The site on this ORF6C domain-containing protein from Lysinibacillus posed a mixed chemical problem. Its helices and loops presented lysine and arginine side chains among tyrosine rings, with glycines that left the backbone exposed, so a binder had to accommodate charge, aromatic surface and peptide groups together.

Target: MPVLQQGECRRLRTAIGARIYQLTTIKGAQGPLYKALYSALKERYHVDSYSSIHPKDLQDAIRFVESWKG

Starting antibody Fv: VH: EVQLVESGGGLVQPGGSLRLSCAASGFTFSSYDMNWVRQAPGKGLEWVSYISKAGSSTYYADSVKGRFTISRDNAKNSLYLQMNSLRAEDTAVYYCARDAKYYYDGSIIDPRTYWGQGTLVTVSS VL: DIVMTQSPLSLPVTPGEPASISCRSSQSLSYEDGDIFLDWYLQKPGQSPQLLIYLASNRASGVPDRFSGSGSGTDFTLKISRVEAEDVGVYYCMQFWDGLTFGQGTRLEIK

Predicted starting complex, target first:
């Protein structure tokens, strides 16, 4: 079953980090948001890790992250 | 030159109150999150409280929740710690500390942290 | 709350020899392969603490390259390749994943 490649994982991680920074810059507050966003991705794509998302879903995953409210 | 100067420490009886102040200079105070950290004599560091740069978010260590209140006045470049219901175990040097400022993409706007010289609070009967 | 545990608590070292300090967290300080929310501080005798290492492995400005940090998950290490007399003091790890918590400190002394 195809999964995200190294470069695709990096693109998604960059989008995740950028979104968390938009939601808060507070030191000590970012960890729970990372946990919640990664959990939301795993739930949305029915995977046990974000790296197991199918490559065809990469752009949808990035759009989901960019609009995620926390 | 960045300076953080704590004041307001002293001797107080258990159950009493003190208000600590920290005067900041040499940087744009309103751009930085701030902390109080304490160190009991001969002991290690203990984080006490955190306040966001705008003052909209505050966090406390479990040992001080409900008794201590962190606040800031950005117009006066000042950080405060109101300490109520003081206990012997609150005896410590209290430091005012400025956090580093980050971008998420791995860039650091200002990687430096600064700590004041501290103010001693002694809680003793 | 995240508990941070350091070892050893006391570390006598002969000048010129390496030193290694361990820090363990009660939960992960990163999510998978993301940034590690851990800093190292040094408090020299009679001084306020100063930042040595940020995000587990990055040296702060002005910190000699004999200092290095590493680790992942819940296990982190600070290494000094050759200890000098000016390195004496207490070393603290601090997590900032959820709240801010210091380890107990490791006192480094010249023997």

All structures and changes in binding described here came from computation, and none was checked by measurement. Binder residues are marked HC (heavy chain) or LC (light chain), and unmarked residues are the target's. Numbering runs sequentially along each chain. Each mutant was made from, and compared with, the best design so far, called the parent.

## LC F37I

LC Phe37, in CDR-L1, packed against Gln30 and Tyr34. The predicted effect of F37I on binding was strongly detrimental. The mutant could not be placed reliably on the target, perhaps because branched isoleucine could not replace the ring's broad, flat surface.

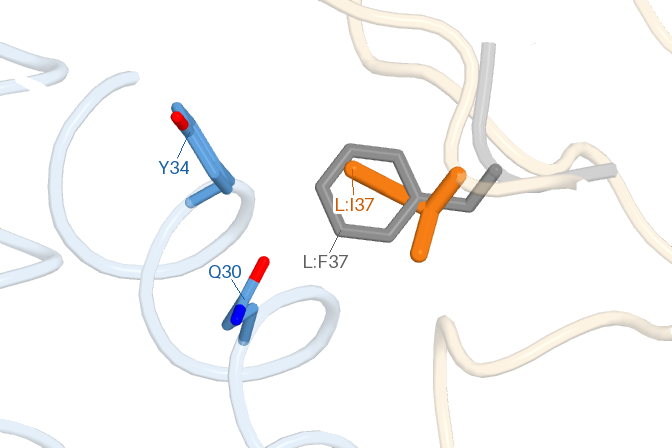
LC F37I beside Gln30 and Tyr34, with the old side chain gray, the new one orange and target residues blue. In every panel, a dashed line is a polar contact in that particular model; some don't hold up in repeat predictions, and the text doesn't count them.

## HC Y103W

HC Tyr103, in CDR-H3, only grazed Tyr21. The model suggested that Y103W left affinity about where it was. The tryptophan made a backbone hydrogen bond with Tyr21, and HC Tyr59 gained contact with Ile26, but the parent was retained.

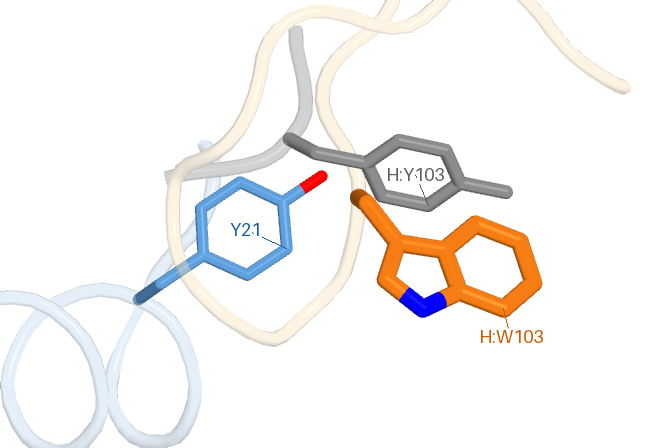
HC Y103W with Tyr21.

## LC L100Y

LC Leu100, in CDR-L3, lay in light contact with Lys27 and Gly28. Incorporating L100Y was predicted to boost affinity, and this mutant became the parent. The tyrosine packed against both residues and hydrogen-bonded to the Gly28 backbone. That fit apparently outweighed losses nearby, including the backbone hydrogen bond between LC Phe96 and Gly28.

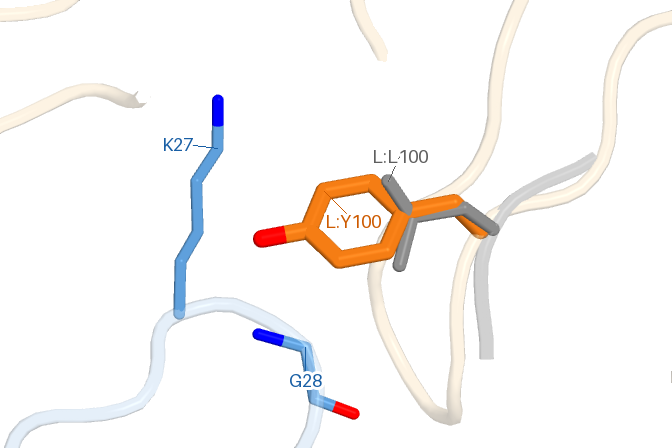
LC L100Y with Lys27 and Gly28.

## HC S52N

HC Ser52, in CDR-H2, had no stable target contact in this parent. With S52N, the computed outcome for binding was essentially no change, and the mutation was not kept. The asparagine merely brushed Thr25, probably too lightly to matter.

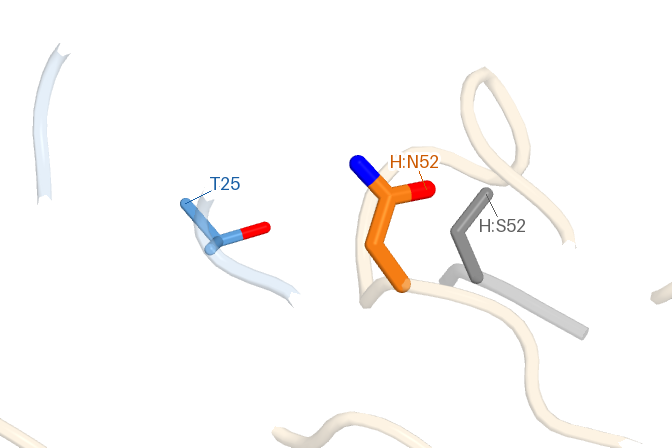
HC S52N with Thr25.

## LC Y31D

LC Tyr31, in CDR-L1, packed against Lys35 and Tyr38 and hydrogen-bonded to Lys42. The modelled effect of Y31D on binding was detrimental. The short aspartate only skimmed Tyr34. LC Glu32 picked up a salt bridge to Lys42 and, along with LC Asp33, contact with Tyr38, but these seemingly could not replace the ring.

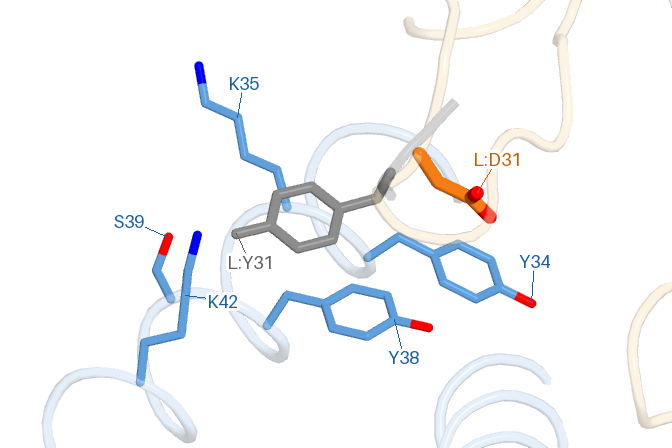
LC Y31D with Tyr34, Lys35, Tyr38, Ser39 and Lys42.

## LC G34A

LC Gly34, in CDR-L1, made no lasting contact with the target. The model suggested that G34A left affinity higher than before, and it was carried forward. The added methyl group rested on Tyr34. LC Tyr31 also gained a hydrogen bond to Ser39, while LC Glu32 packed against Tyr38 and formed a salt bridge with Lys42, so alanine may have steadied the whole loop.

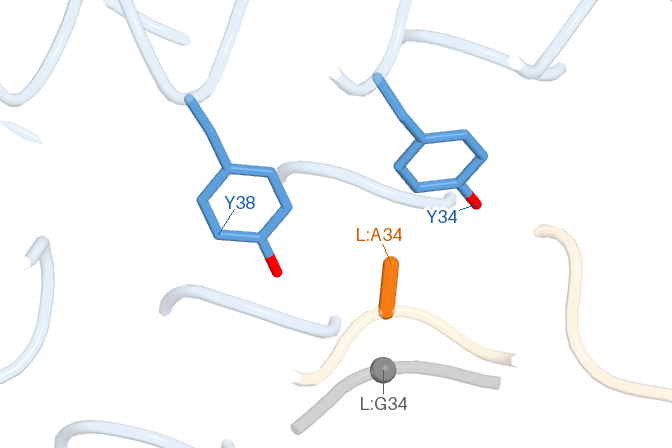
LC G34A with Tyr34 and Tyr38.

## HC I108P

HC Ile108, in CDR-H3, had no consistent target contact. Incorporating I108P was predicted to reduce affinity. The proline also stayed clear of the target, and HC Tyr104 gained packing against Ala18. The contacts did not explain the decline, though proline may have constrained the loop unfavorably.

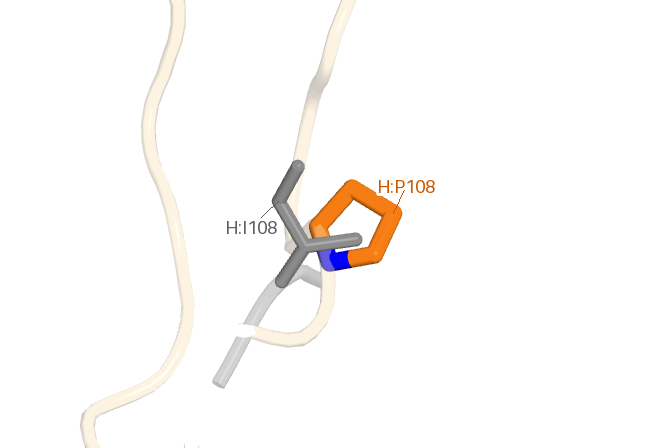
HC I108P, with no target residue close enough to be drawn.

## LC Y100D

LC Tyr100 now packed against Lys27 and Gly28 and hydrogen-bonded to the backbone of both. With Y100D, the computed outcome for binding was a steep decline. No dependable arrangement of the complex emerged. Despite the nearby lysine, this position probably needed packing surface and reach more than negative charge.

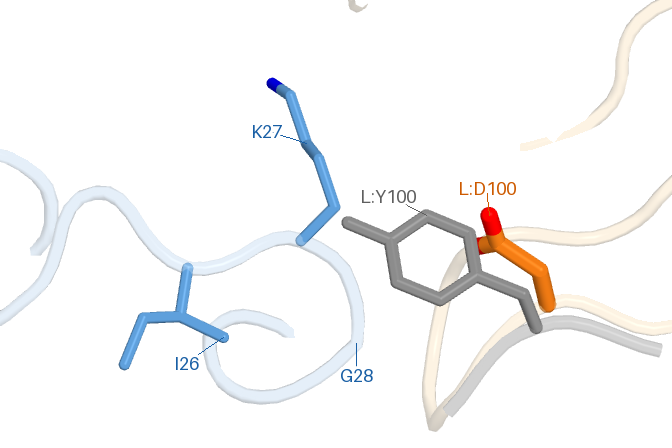
LC Y100D with Ile26, Lys27 and Gly28.

## LC D98G

LC Asp98, in CDR-L3, lay against Pro32. The predicted effect of D98G on binding was severely detrimental, and the binder's position on the target became uncertain. Besides removing that contact, glycine may have loosened a loop whose neighboring residues, LC Trp97 and LC Gly99, paired with the target's backbone.

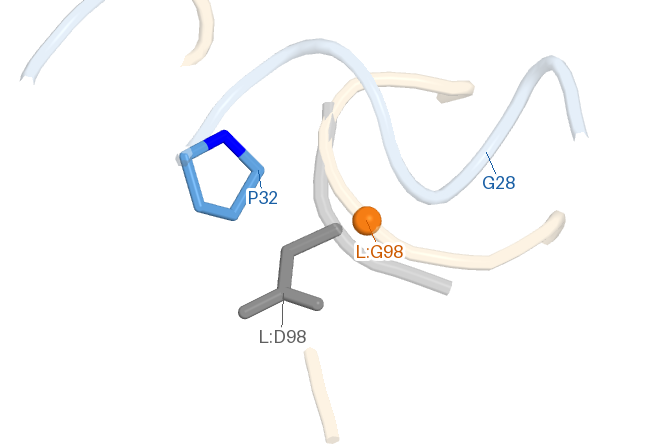
LC D98G with Gly28 and Pro32.

## HC Y103F

HC Tyr103 still made only glancing contact with Tyr21. The model suggested that Y103F left affinity lower than before, even though the phenylalanine packed against Tyr21. The contacts gave no clear reason. Since tryptophan had been tolerated, a polar group on the ring may have mattered.

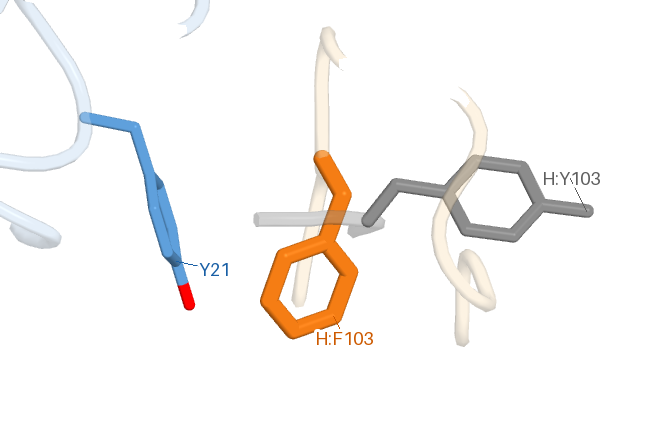
HC Y103F with Tyr21.

## LC E32H

LC Glu32, in CDR-L1, packed against Tyr38 and Tyr50, formed a salt bridge with Lys42 and hydrogen-bonded to Ser49. Incorporating E32H was predicted to reduce affinity sharply. Histidine kept the packing but neither polar interaction. LC Tyr31 also lost its bond to Ser39, and LC Asp33 its hold on Tyr50. New contacts from LC Gln27 to Lys35 and LC Trp97 to Tyr34 did not compensate, which suggested that the carboxylate helped anchor CDR-L1.

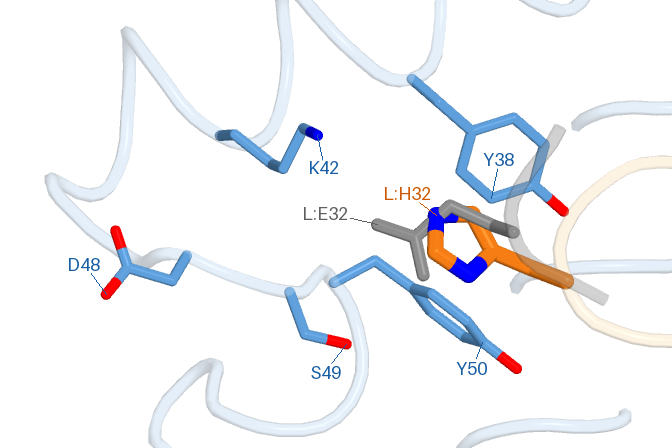
LC E32H with Tyr38, Lys42, Asp48, Ser49 and Tyr50.

## LC Y100W

LC Tyr100 again started out packed against Lys27 and Gly28 and bonded to their backbone. With Y100W, the computed outcome for binding was a large decline. Tryptophan lay against Ile26 and Gly28, losing the Lys27 packing and the hydrogen bonds. Aromatic character alone seemed insufficient, and tyrosine's size and hydroxyl probably both counted.

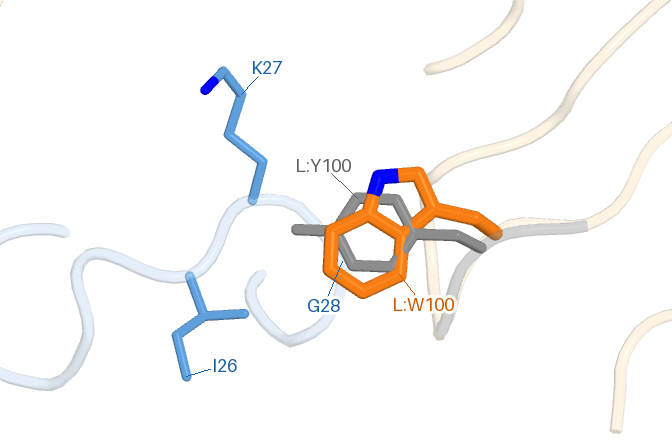
LC Y100W with Ile26, Lys27 and Gly28.

## LC E32Q

LC Glu32 linked Lys42 and Ser49 while resting on Tyr38 and Tyr50. The modelled effect of E32Q on binding was detrimental. Glutamine retained only the packing against Tyr38. Because it has nearly glutamate's shape, the result pointed to the negative charge as the important feature, in agreement with the histidine mutant.

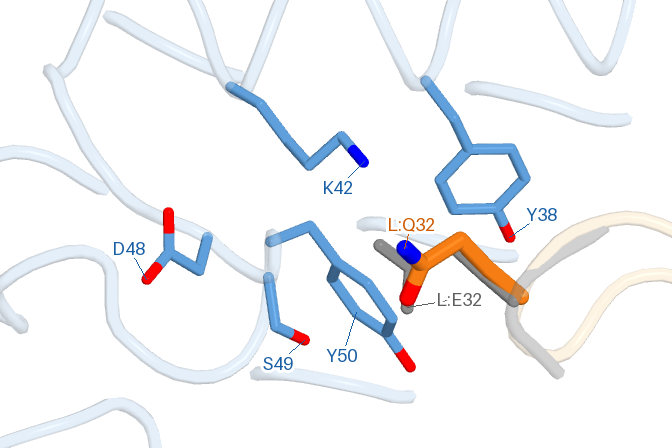
LC E32Q with Tyr38, Lys42, Asp48, Ser49 and Tyr50.

## HC Y50K

HC Tyr50, in CDR-H2, packed against Ile26 and hydrogen-bonded to the Thr25 backbone. The model suggested that Y50K left affinity roughly unchanged, and the parent stood. Lysine still lay against Ile26, presumably through its hydrocarbon stem. The hydrogen bond disappeared, as did packing from LC Phe37 to Gln30 and LC Tyr100 to Lys27, with little apparent cost.

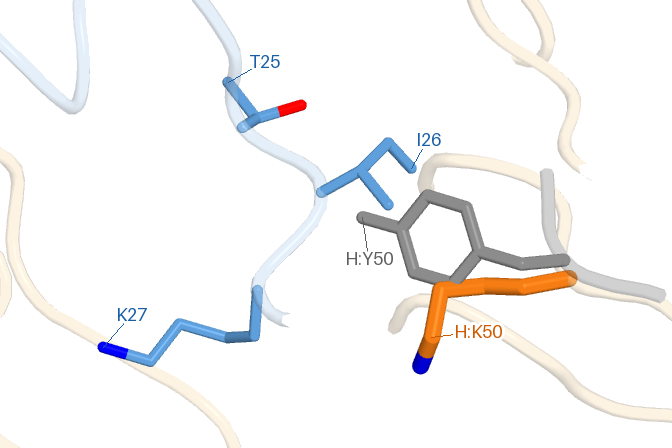
HC Y50K with Thr25, Ile26 and Lys27.

## LC D33G

LC Asp33, in CDR-L1, packed against Arg13 and Tyr50, with a salt bridge to the former and a hydrogen bond to the latter. Incorporating D33G was predicted to boost affinity, and the mutant became the parent. Glycine only brushed Arg13, Tyr38 and Tyr50, but LC Glu32 gained packing against Lys42 and a hydrogen bond to the Tyr50 backbone. The extra room or backbone freedom probably let the glutamate settle better, which seemed worth more than the lost salt bridge.

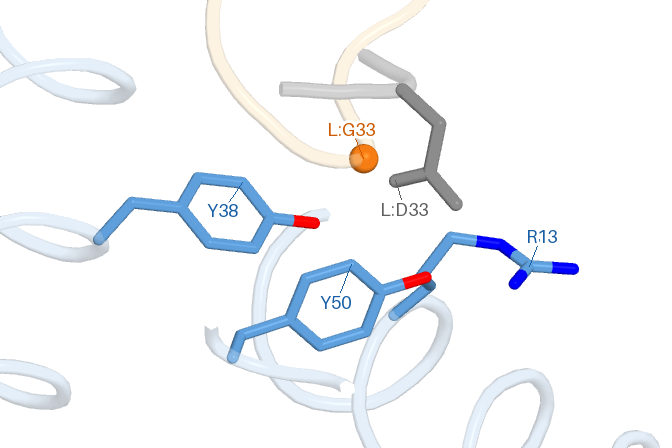
LC D33G with Arg13, Tyr38 and Tyr50.

## LC G33F

LC Gly33 sat lightly against Arg13, Tyr38 and Tyr50. With G33F, the computed outcome for binding was a pronounced decline. The phenylalanine packed against Tyr50, but LC Glu32 lost its hydrogen bond to that residue's backbone. As with aspartate, a side chain here appeared to hinder the neighboring glutamate, and the bulky ring cost more.

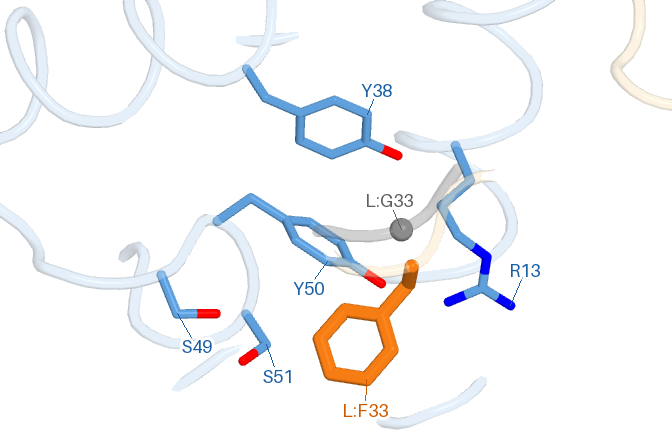
LC G33F with Arg13, Tyr38, Ser49, Tyr50 and Ser51.

## The resulting design and what the target favored

The best design carried LC D33G+G34A+L100Y and an unchanged HC. It was predicted to bind far better than the starting Fv, with a confidently modelled interface.

Final sequence: VH: EVQLVESGGGLVQPGGSLRLSCAASGFTFSSYDMNWVRQAPGKGLEWVSYISKAGSSTYYADSVKGRFTISRDNAKNSLYLQMNSLRAEDTAVYYCARDAKYYYDGSIIDPRTYWGQGTLVTVSS VL: DIVMTQSPLSLPVTPGEPASISCRSSQSLSYEGADIFLDWYLQKPGQSPQLLIYLASNRASGVPDRFSGSGSGTDFTLKISRVEAEDVGVYYCMQFWDGYTFGQGTRLEIK

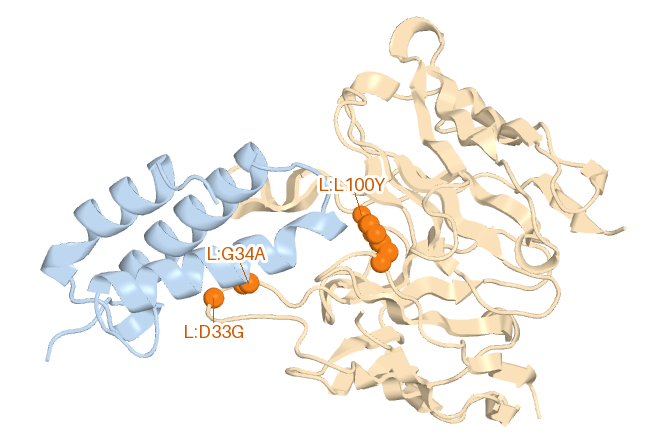
The whole final complex, with the target pale blue, the binder pale orange and side chains that differ from the start as orange spheres.

The predictions favored an interface carried by two LC loops. In CDR-L1, they called for LC Tyr31 against Lys35 and Tyr38, and for the negative charge of LC Glu32 at Lys42 and Ser49. Glycine suited LC position 33, while the small methyl of LC Ala34 and the ring of LC Phe37 covered Tyr34. In CDR-L3, they favored LC Tyr100 for both packing and hydrogen bonding at Lys27 and Gly28, and LC Asp98 against Pro32, between the backbone bonds from LC Trp97 to Gly31 and LC Gly99 to Gly28.

The HC added packing around Ile26 and Tyr21, and an untested salt bridge from HC Asp99 to Lys27. It tolerated several substitutions, though none improved predicted binding.

The predictions argued against replacing the rings at LC 31 and 37 with smaller side chains, neutralizing LC 32, adding bulk at LC 33, and placing glycine at LC 98 or aspartate or tryptophan at LC 100. They also disfavored phenylalanine at HC 103 and proline at HC 108. Despite the site's positive charges, an acidic residue was no automatic gain, and its value depended on where it sat and what it displaced.